Scientist: The target is the hydrogenase maturation nickel metallochaperone HypA from Clostridiaceae: MHDSFLMQNISKGINEVCRKNNLKKVTLIDISVGFSSHITEKNLLEHLVDLNSEVVDENTQVKVNYEDMPELMAVIKKVEGEKR

The starting minibinder has 74 residues: VFDGLRSYAREDRRGRVTVLALMPAPELVRLYRLARRDPSAFSDEERARIERDYRSMLRVIRRVEREAERELAQ

This is the structural model for those sequences.
């Protein structure tokens, strides 16, 4: 089962957070997803380095937590970053 | 109308920004609204699943908002 829609939504969410808060670089991403999600810390970082390359790189710390929530939902618990 | 990202941001004295953000599931909201407008678009099982997922999303939203309010209070 593919989580491509959720991954794209997380990428868009990260972009929106960076835009609203004037972040030029993200140092930490901590998210929660549902128990049925195939998102892992490794695959999330790989996608965000590709999709959000302006603010995320290989050194960005990524944490993924699994909670009771719908498959299509994610909670961005924390994004830490540096202002422009 | 249910919107996308809700966020709460803090900046420390060194210019580091920490953001808590809630990303609702807009596709789930769309499905919930469609199931109410046109129940025949879904089977009974699909409608029940949509309802359960929507209620679960609301519970998560309320929990995150409570956590954010607690952090802002301290």
């Amino acid at each position: 089962m593919h989580d491509s829609f959720l991954m794209q939504n997380i990428s868009k969410g990260i972009n929106e957070v960076c835009r609203k808060n004037n972040l030029k670089k993200v140092t930490l991403i901590d998210i929660s997803v549902g128990f049925s999600s195939h998102i892992t810390e490794k695959n999330l970082l790989e996608h965000l380095v590709d999709l959000n390359s302006e603010v995320v790189d290989e050194n960005t710390q990524v944490k993924v937590n699994y909670e009771d929530m719908p498959e299509l939902m994610a909670v961005i618990k924390k994004v830490e970053g540096e202002k422009r | 109308v249910f919107d996308g990202l809700r966020s709460y941001a803090r900046e420390d004295r060194r210019g580091r920004v920490t953001v808590l953000a809630l990303m609702p599931a807009p596709e789930l909201v769309r499905l919930y609204r469609l199931a109410r407008r046109d129940p025949s678009a879904f089977s009974d099982e699909e409608r029940a699943r949509i309802e359960r997922d929507y209620r679960s999303m609301l519970r998560v939203i309320r929990r995150v908002e409570r956590e954010a309010e607690r952090e802002l209070a301290q």

Where do they meet?

Colleague: The binder's second strand pairs with the target strand running from Ala74 to Gly81, beside a target helix, while its second helix covers the target loop around Pro70. All structures here are computed, so every effect on binding is a prediction, not a measurement.

Scientist: Binder Glu11, in the first strand, forms a salt bridge with target Lys83, and binder Asp53 grazes target Pro70. Does p.Glu11Asp/p.Asp53Asn do anything to binding?

Colleague: Not really, it's predicted to be neutral. Both contacts survive these conservative changes, and the start remains the incumbent.

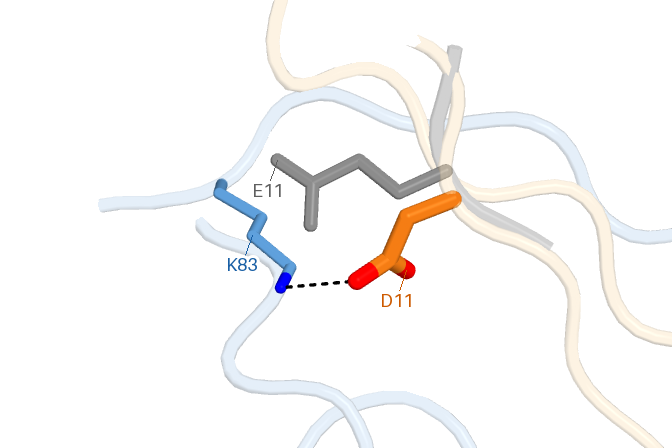
Binder p.Glu11Asp beside target Lys83, with the old side chain gray, the new one orange and target residues blue. Dashes in these pictures mark polar contacts in a single prediction; the text follows the consensus of the predictions, so the two can differ.

Scientist: Binder Val19 touches target Val17 and Asn21 and pairs with Val79; binder Leu22 and Glu27 make little contact. How would p.Val19Glu/p.Leu22Glu/p.Glu27Asp fare?

Colleague: Likely on par with the incumbent. Glu19 loses the backbone pairing but hydrogen-bonds to target Asn21, which may compensate.

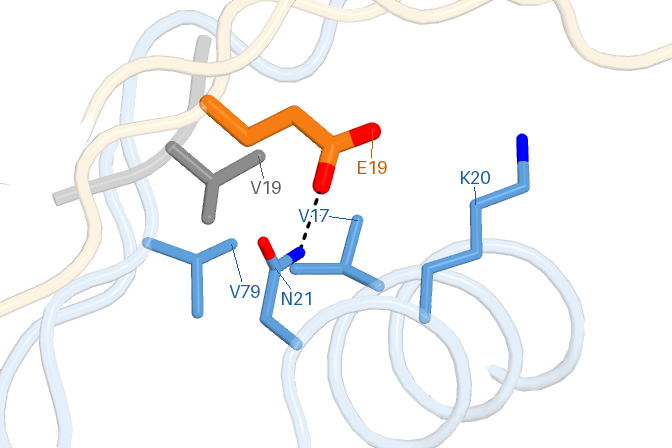
Binder p.Val19Glu with target Val17, Asn21 and Val79.

Scientist: Binder Met23 touches target Asn9, Ile10 and Ala74; binder Met57 touches target Pro70 and Met73. Gain, loss or no change from p.Met23His/p.Met57Leu?

Colleague: No predicted change. His23 moves to target Gly13 and Ile76. Some strand pairing goes, perhaps offset by a salt bridge from binder Glu71 to target Lys78.

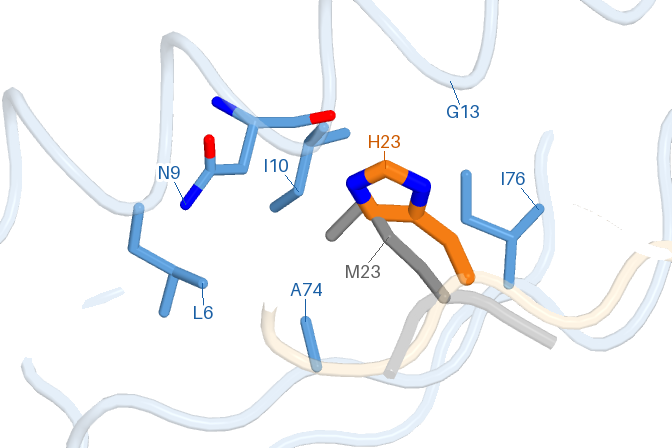
Binder p.Met23His with target Asn9, Ile10, Gly13 and Ile76.

Scientist: Binder Leu22 skims the target strand, and Ser56, in the second helix, rests on target Pro70. Does p.Leu22Ile/p.Ser56Arg affect binding?

Colleague: Yes, it strengthens predicted binding and becomes the incumbent. Arg56 adds a salt bridge to target Asp68, plus packing and a hydrogen bond to Met69's backbone. That plausibly helps, though neither mutation appears alone.

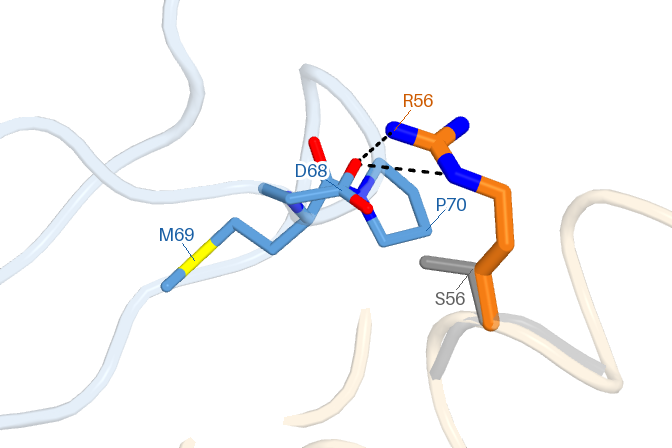
Binder p.Ser56Arg with target Asp68, Met69 and Pro70.

Scientist: Binder Val17 lies against target Asn21, Leu23 and Lys83 and pairs with Gly81. With both methionines also replaced, how would p.Val17Trp/p.Met23Lys/p.Met57Glu fare?

Colleague: Likely worse. Trp17 loses that backbone bond, and Lys23 leaves target Ile10 and Ile76. Placing charges at 23 and 57 against nonpolar surfaces may also cost something.

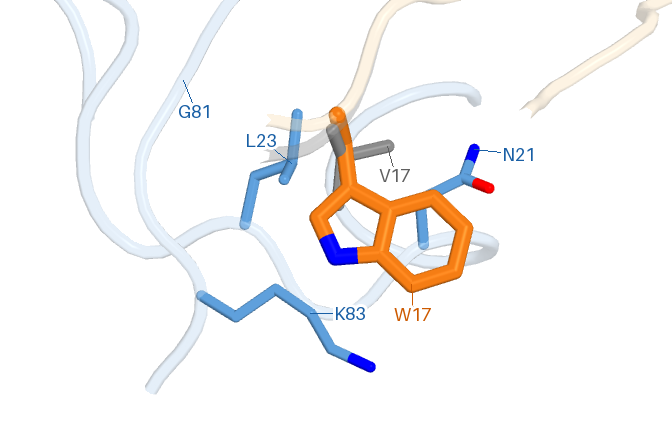
Binder p.Val17Trp with target Leu23, Gly81 and Lys83.

Scientist: Binder Arg16 brushes target Glu80 and Gly81, while Ala25, in a binder loop, touches target Leu72 and Met73. Gain, loss or no change from p.Arg16Leu/p.Ala25Met?

Colleague: A predicted loss. Both new residues pack more, so contacts don't explain it. Removing a positive charge near target Glu80 might matter.

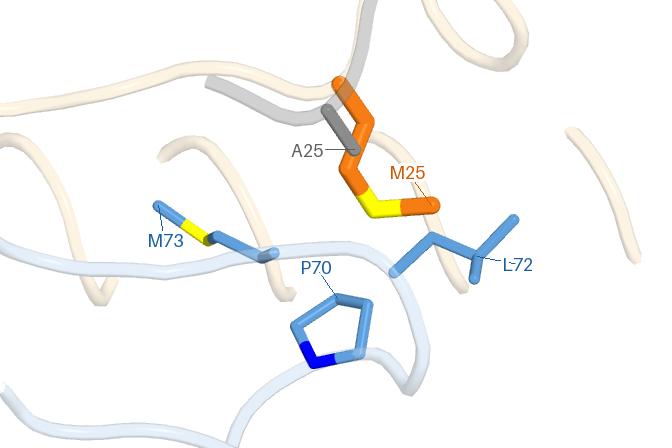
Binder p.Ala25Met with target Pro70, Leu72 and Met73.

Scientist: Binder Glu67 forms a salt bridge with target Lys77. Does changing it along with that loop alanine, in p.Ala25Leu/p.Glu67Tyr, do anything?

Colleague: Not really, it's modelled as neutral. Leu25 reaches target Pro70, possibly balancing the lost bridge, while Tyr67 finds no lasting partner.

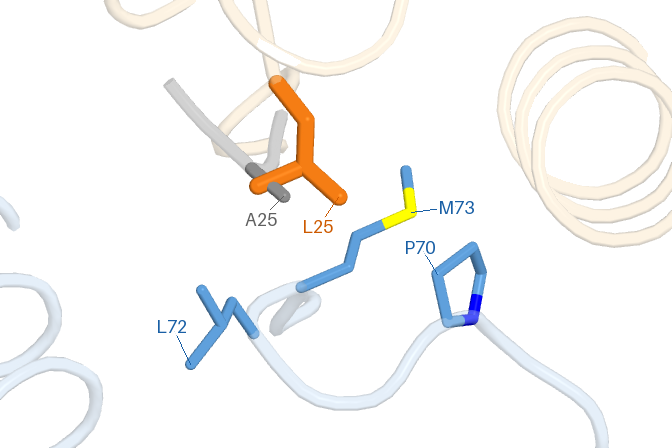
Binder p.Ala25Leu with target Pro70, Leu72 and Met73.

Scientist: Binder Val17, Thr18 and Asp53 sit by target Gly81, Lys78 and Pro70, respectively. How would p.Val17Ser/p.Thr18Gln/p.Asp53Ile compare?

Colleague: Likely worse. Gln18 hydrogen-bonds to target Glu80 and Ile53 settles against target Pro70, but Ser17 gives up its backbone pairing and much of its packing, which may outweigh both.

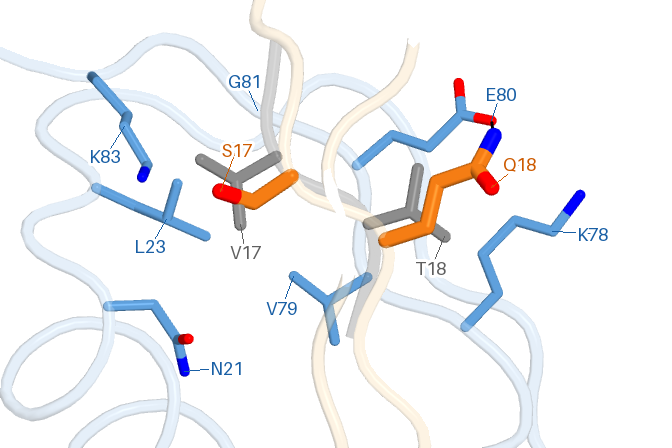
Binder p.Val17Ser/p.Thr18Gln with target Leu23, Lys78, Glu80 and Gly81.

Scientist: Binder Ala21 pairs with target Ile76, and binder Arg56 holds the target loop. Gain, loss or no change from p.Ala21Tyr/p.Arg56Ser?

Colleague: A computed loss. Tyr21 adds packing against target Gly13 and Val17, but Ser56 keeps only target Pro70. Serine is probably too short to cover that loop.

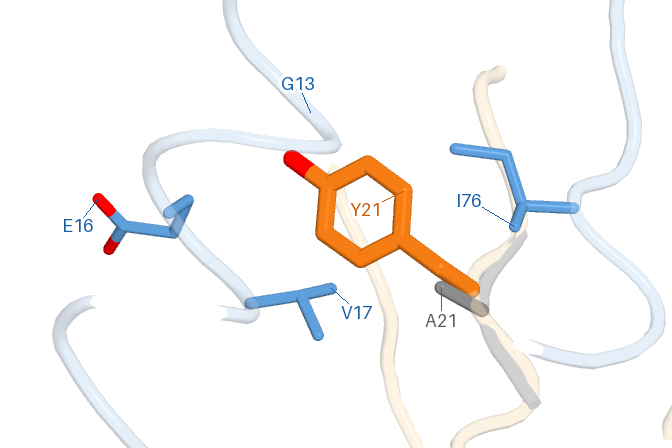
Binder p.Ala21Tyr with target Gly13, Val17 and Ile76.

Scientist: Take those same positions plus binder Pro26, which grazes target Asn9. Does p.Ala21Trp/p.Pro26Tyr/p.Arg56Trp alter binding?

Colleague: Not appreciably, in the predictions. Trp21 reaches target Val17, and Tyr26 target Lys12. Trp56 covers target Asp68 through Pro70 without a salt bridge, suggesting that coverage matters more than charge.

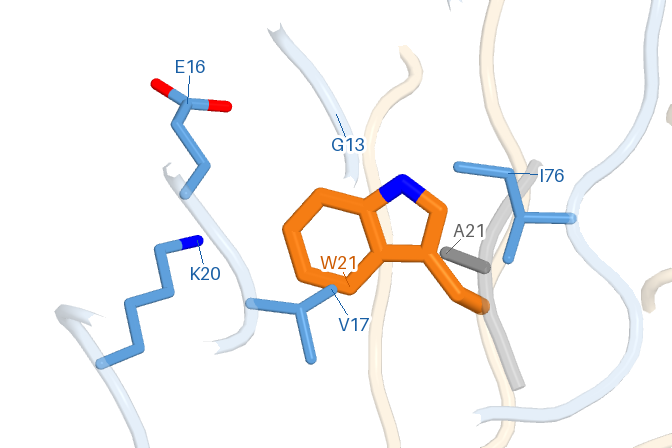
Binder p.Ala21Trp with target Val17 and Ile76.

Scientist: Binder Val17 pairs with target Gly81, and binder Val60 touches target Met69 and Met73. How would p.Val17Glu/p.Val60Lys fare?

Colleague: Likely worse, despite new salt bridges to target Lys83 and Glu67. The Gly81 bond disappears and binder Arg63 loses its own bridge to target Glu67, so the added charges may buy little.

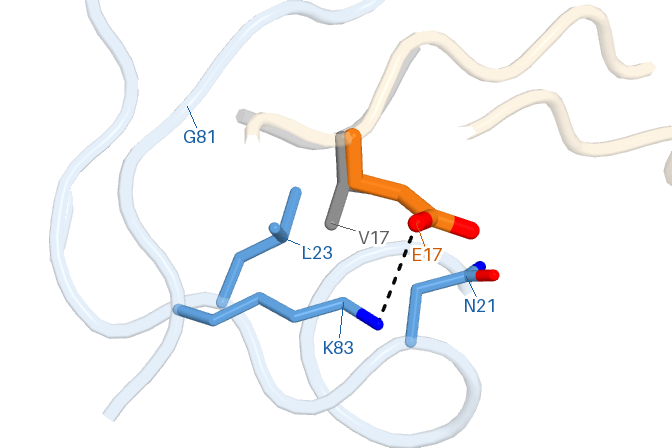
Binder p.Val17Glu with target Asn21, Leu23, Gly81 and Lys83.

Scientist: Binder Val19 touches target Val17, and binder Met23 nestles against target Ile10 and Ile76. Gain, loss or no change from p.Val19Ile/p.Met23Lys?

Colleague: An expected loss. Ile19 packs more widely, but Lys23 retains only target Asn9 and loses its backbone pairing. This hydrophobic patch seems ill suited to lysine.

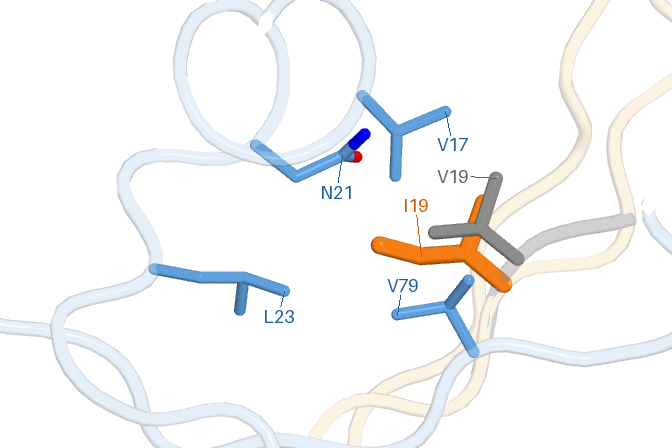
Binder p.Val19Ile with target Val17, Asn21, Leu23 and Val79.

Scientist: Binder Arg16 lies near target Glu80, and Leu28, in the binder's first helix, touches target Pro70. Does p.Arg16Glu/p.Leu28Phe do anything?

Colleague: Yes, it weakens predicted binding. Glu16 puts a negative charge beside target Glu80, and Phe28 makes no stable contact. Either repulsion or lost packing could be responsible.

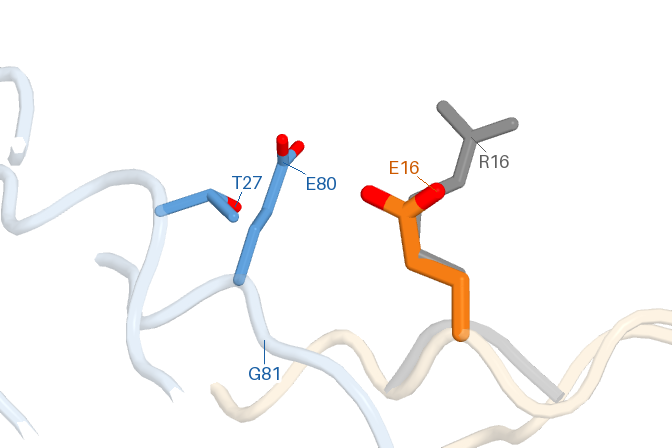
Binder p.Arg16Glu with target Thr27, Glu80 and Gly81.

Scientist: Binder Phe2 has no lasting contact, while Ala21 and Met23 both touch target Ile76. How would p.Phe2Leu/p.Ala21Gly/p.Met23Val fare?

Colleague: Likely better, and all three mutations carry forward. Gly21 keeps its backbone bond, and Val23 keeps methionine's partners. Valine's preference for strands may help, but the contacts offer no clear explanation.

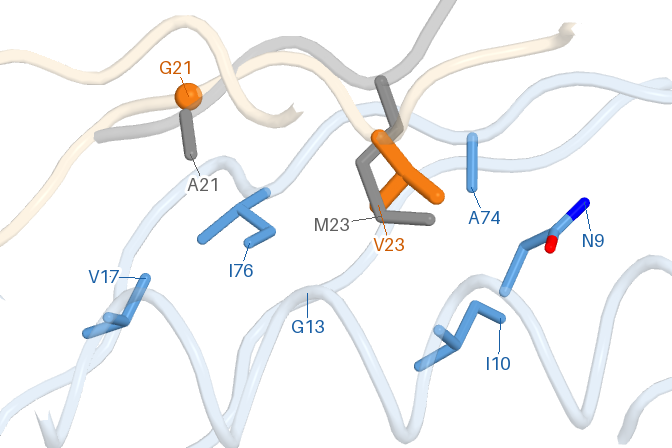
Binder p.Ala21Gly/p.Met23Val with target Asn9, Ile10, Ala74 and Ile76.

Scientist: Binder Val17 still pairs with target Gly81, and binder Leu20 leans on target Lys77. Gain, loss or no change from p.Val17Asn/p.Leu20Asn?

Colleague: A predicted loss. Asn20 keeps its partner, and Asn17 hydrogen-bonds to target Asn21, but that apparently cannot replace the Gly81 backbone bond, which goes again.

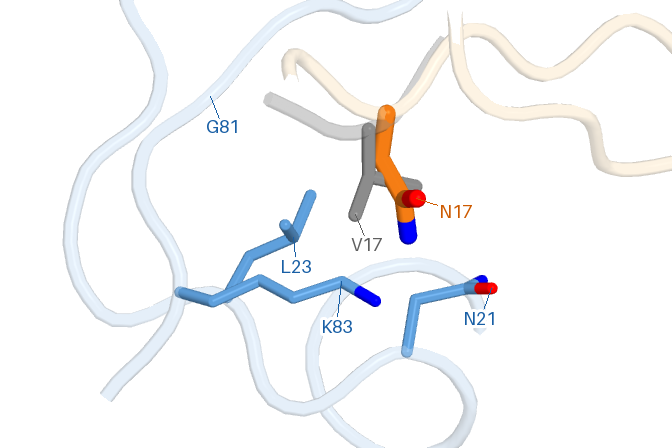
Binder p.Val17Asn with target Asn21, Leu23 and Gly81.

Scientist: Binder Val19 and Ala25 touch target Val17 and Met73, respectively; binder Ile22 only skims target Met73 and Ala74. Does p.Val19Met/p.Ile22Arg/p.Ala25Ile affect binding?

Colleague: Yes, it greatly weakens modelled binding. Arg22 bridges to target Glu16 but approaches the positive Lys20, the strand pairing shifts, and Ile25 leaves target Met73. Any of these could contribute.

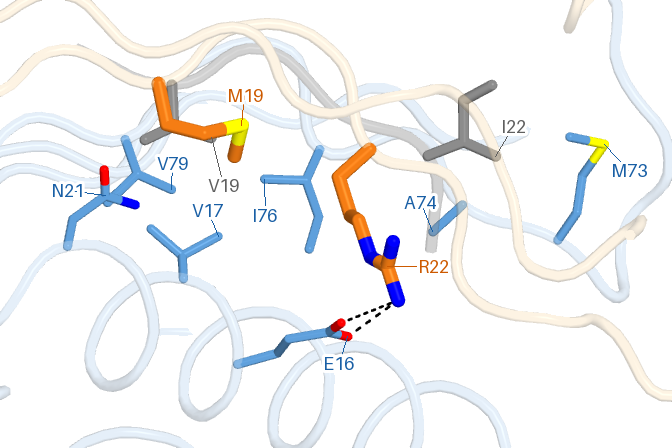
Binder p.Val19Met/p.Ile22Arg with target Glu16, Val17, Ile76 and Val79.

Scientist: Binder Pro24 hardly reaches target Asn9 and Leu72, and binder Arg56 bridges to target Asp68. How would p.Pro24Leu/p.Arg56Leu fare?

Colleague: Likely far better, making it the incumbent. Leu24 takes over Val23's role, packing against target Asn9, Ile10 and Ile76 and pairing with Ala74. Unlike proline, leucine has a backbone NH, which may favor this shifted pairing. Leu56 still covers the target loop, and the two effects can't be separated.

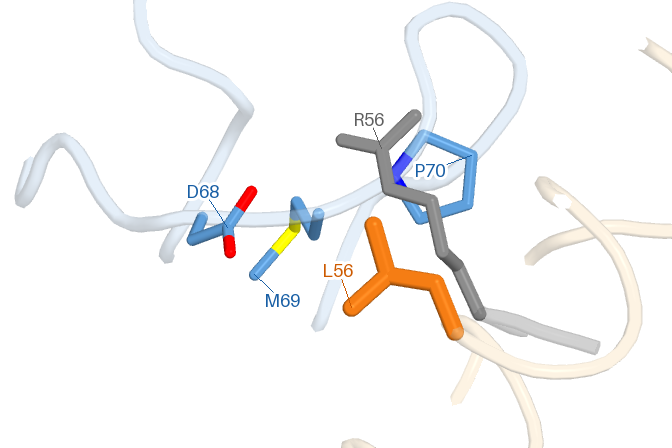
Binder p.Arg56Leu with target Asp68, Met69 and Pro70.

Scientist: Binder Val19 and Ala25 still meet target Val17 and Met73. Gain, loss or no change from p.Val19Leu/p.Ala25Leu?

Colleague: A large predicted loss. Leu19 adds packing, but Leu25 loses contact and binder Glu27 loses its hydrogen bond to target Asn9. Leu25 is tolerated in an earlier mutant, so the shifted strand may leave less room.

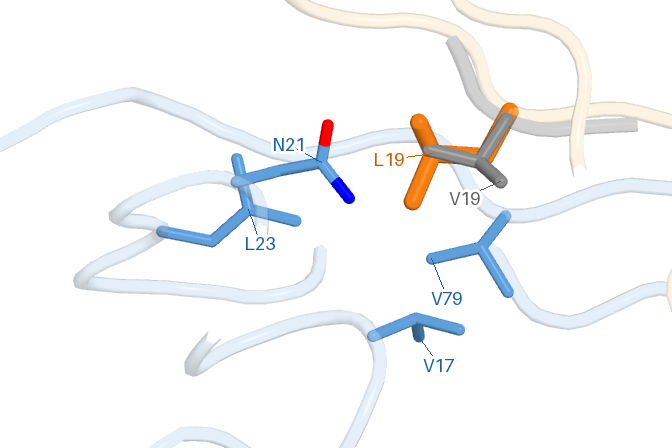
Binder p.Val19Leu with target Val17, Asn21 and Val79.

Scientist: Binder Leu20 now rests on target Lys78, and binder Arg63 bridges to target Glu67. Does p.Leu20Gln/p.Arg63Tyr do anything?

Colleague: Yes, it weakens computed binding. Gln20 makes only glancing contact, Tyr63 has no stable partner, and binder Glu71 loses its bridge to target Lys78. These losses probably add up.

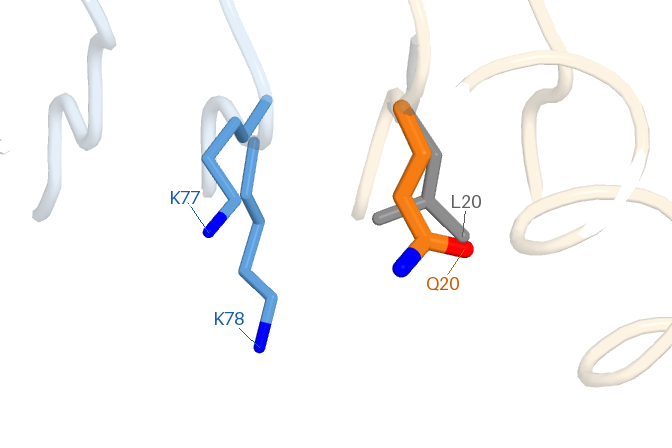
Binder p.Leu20Gln with target Lys77 and Lys78.

Scientist: Which design ranks highest overall?

Colleague: The one carrying p.Phe2Leu/p.Ala21Gly/p.Leu22Ile/p.Met23Val/p.Pro24Leu/p.Ser56Leu, predicted to bind far better than the start: VLDGLRSYAREDRRGRVTVLGIVLAPELVRLYRLARRDPSAFSDEERARIERDYRLMLRVIRRVEREAERELAQ

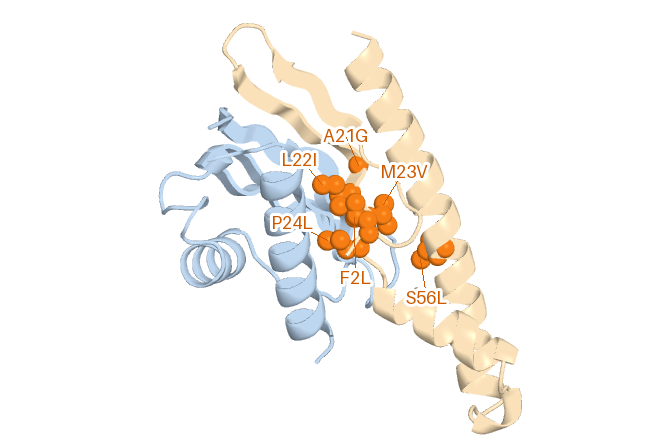
The final complex, with the target pale blue, the binder pale orange and side chains that differ from the start as orange spheres.

Scientist: What does this target want from a binder?

Colleague: The predictions favor a strand paired with target Ala74 through Gly81, carrying nonpolar side chains: valine at binder positions 17 and 19, isoleucine at 22, and leucine at 20 and 24. They also favor a helix covering target Asp68 through Met73, with a side chain larger than serine at binder position 56, nonpolar packing at 57 and 60, and salt bridges from binder Arg63 and Glu71.

Because the mutations come in groups, the warnings are inferences. The predictions argue against replacing binder Arg16 or Val17, putting lysine at 23, enlarging Ala25 in the final design, or assuming that an extra salt bridge will make up for lost backbone pairing.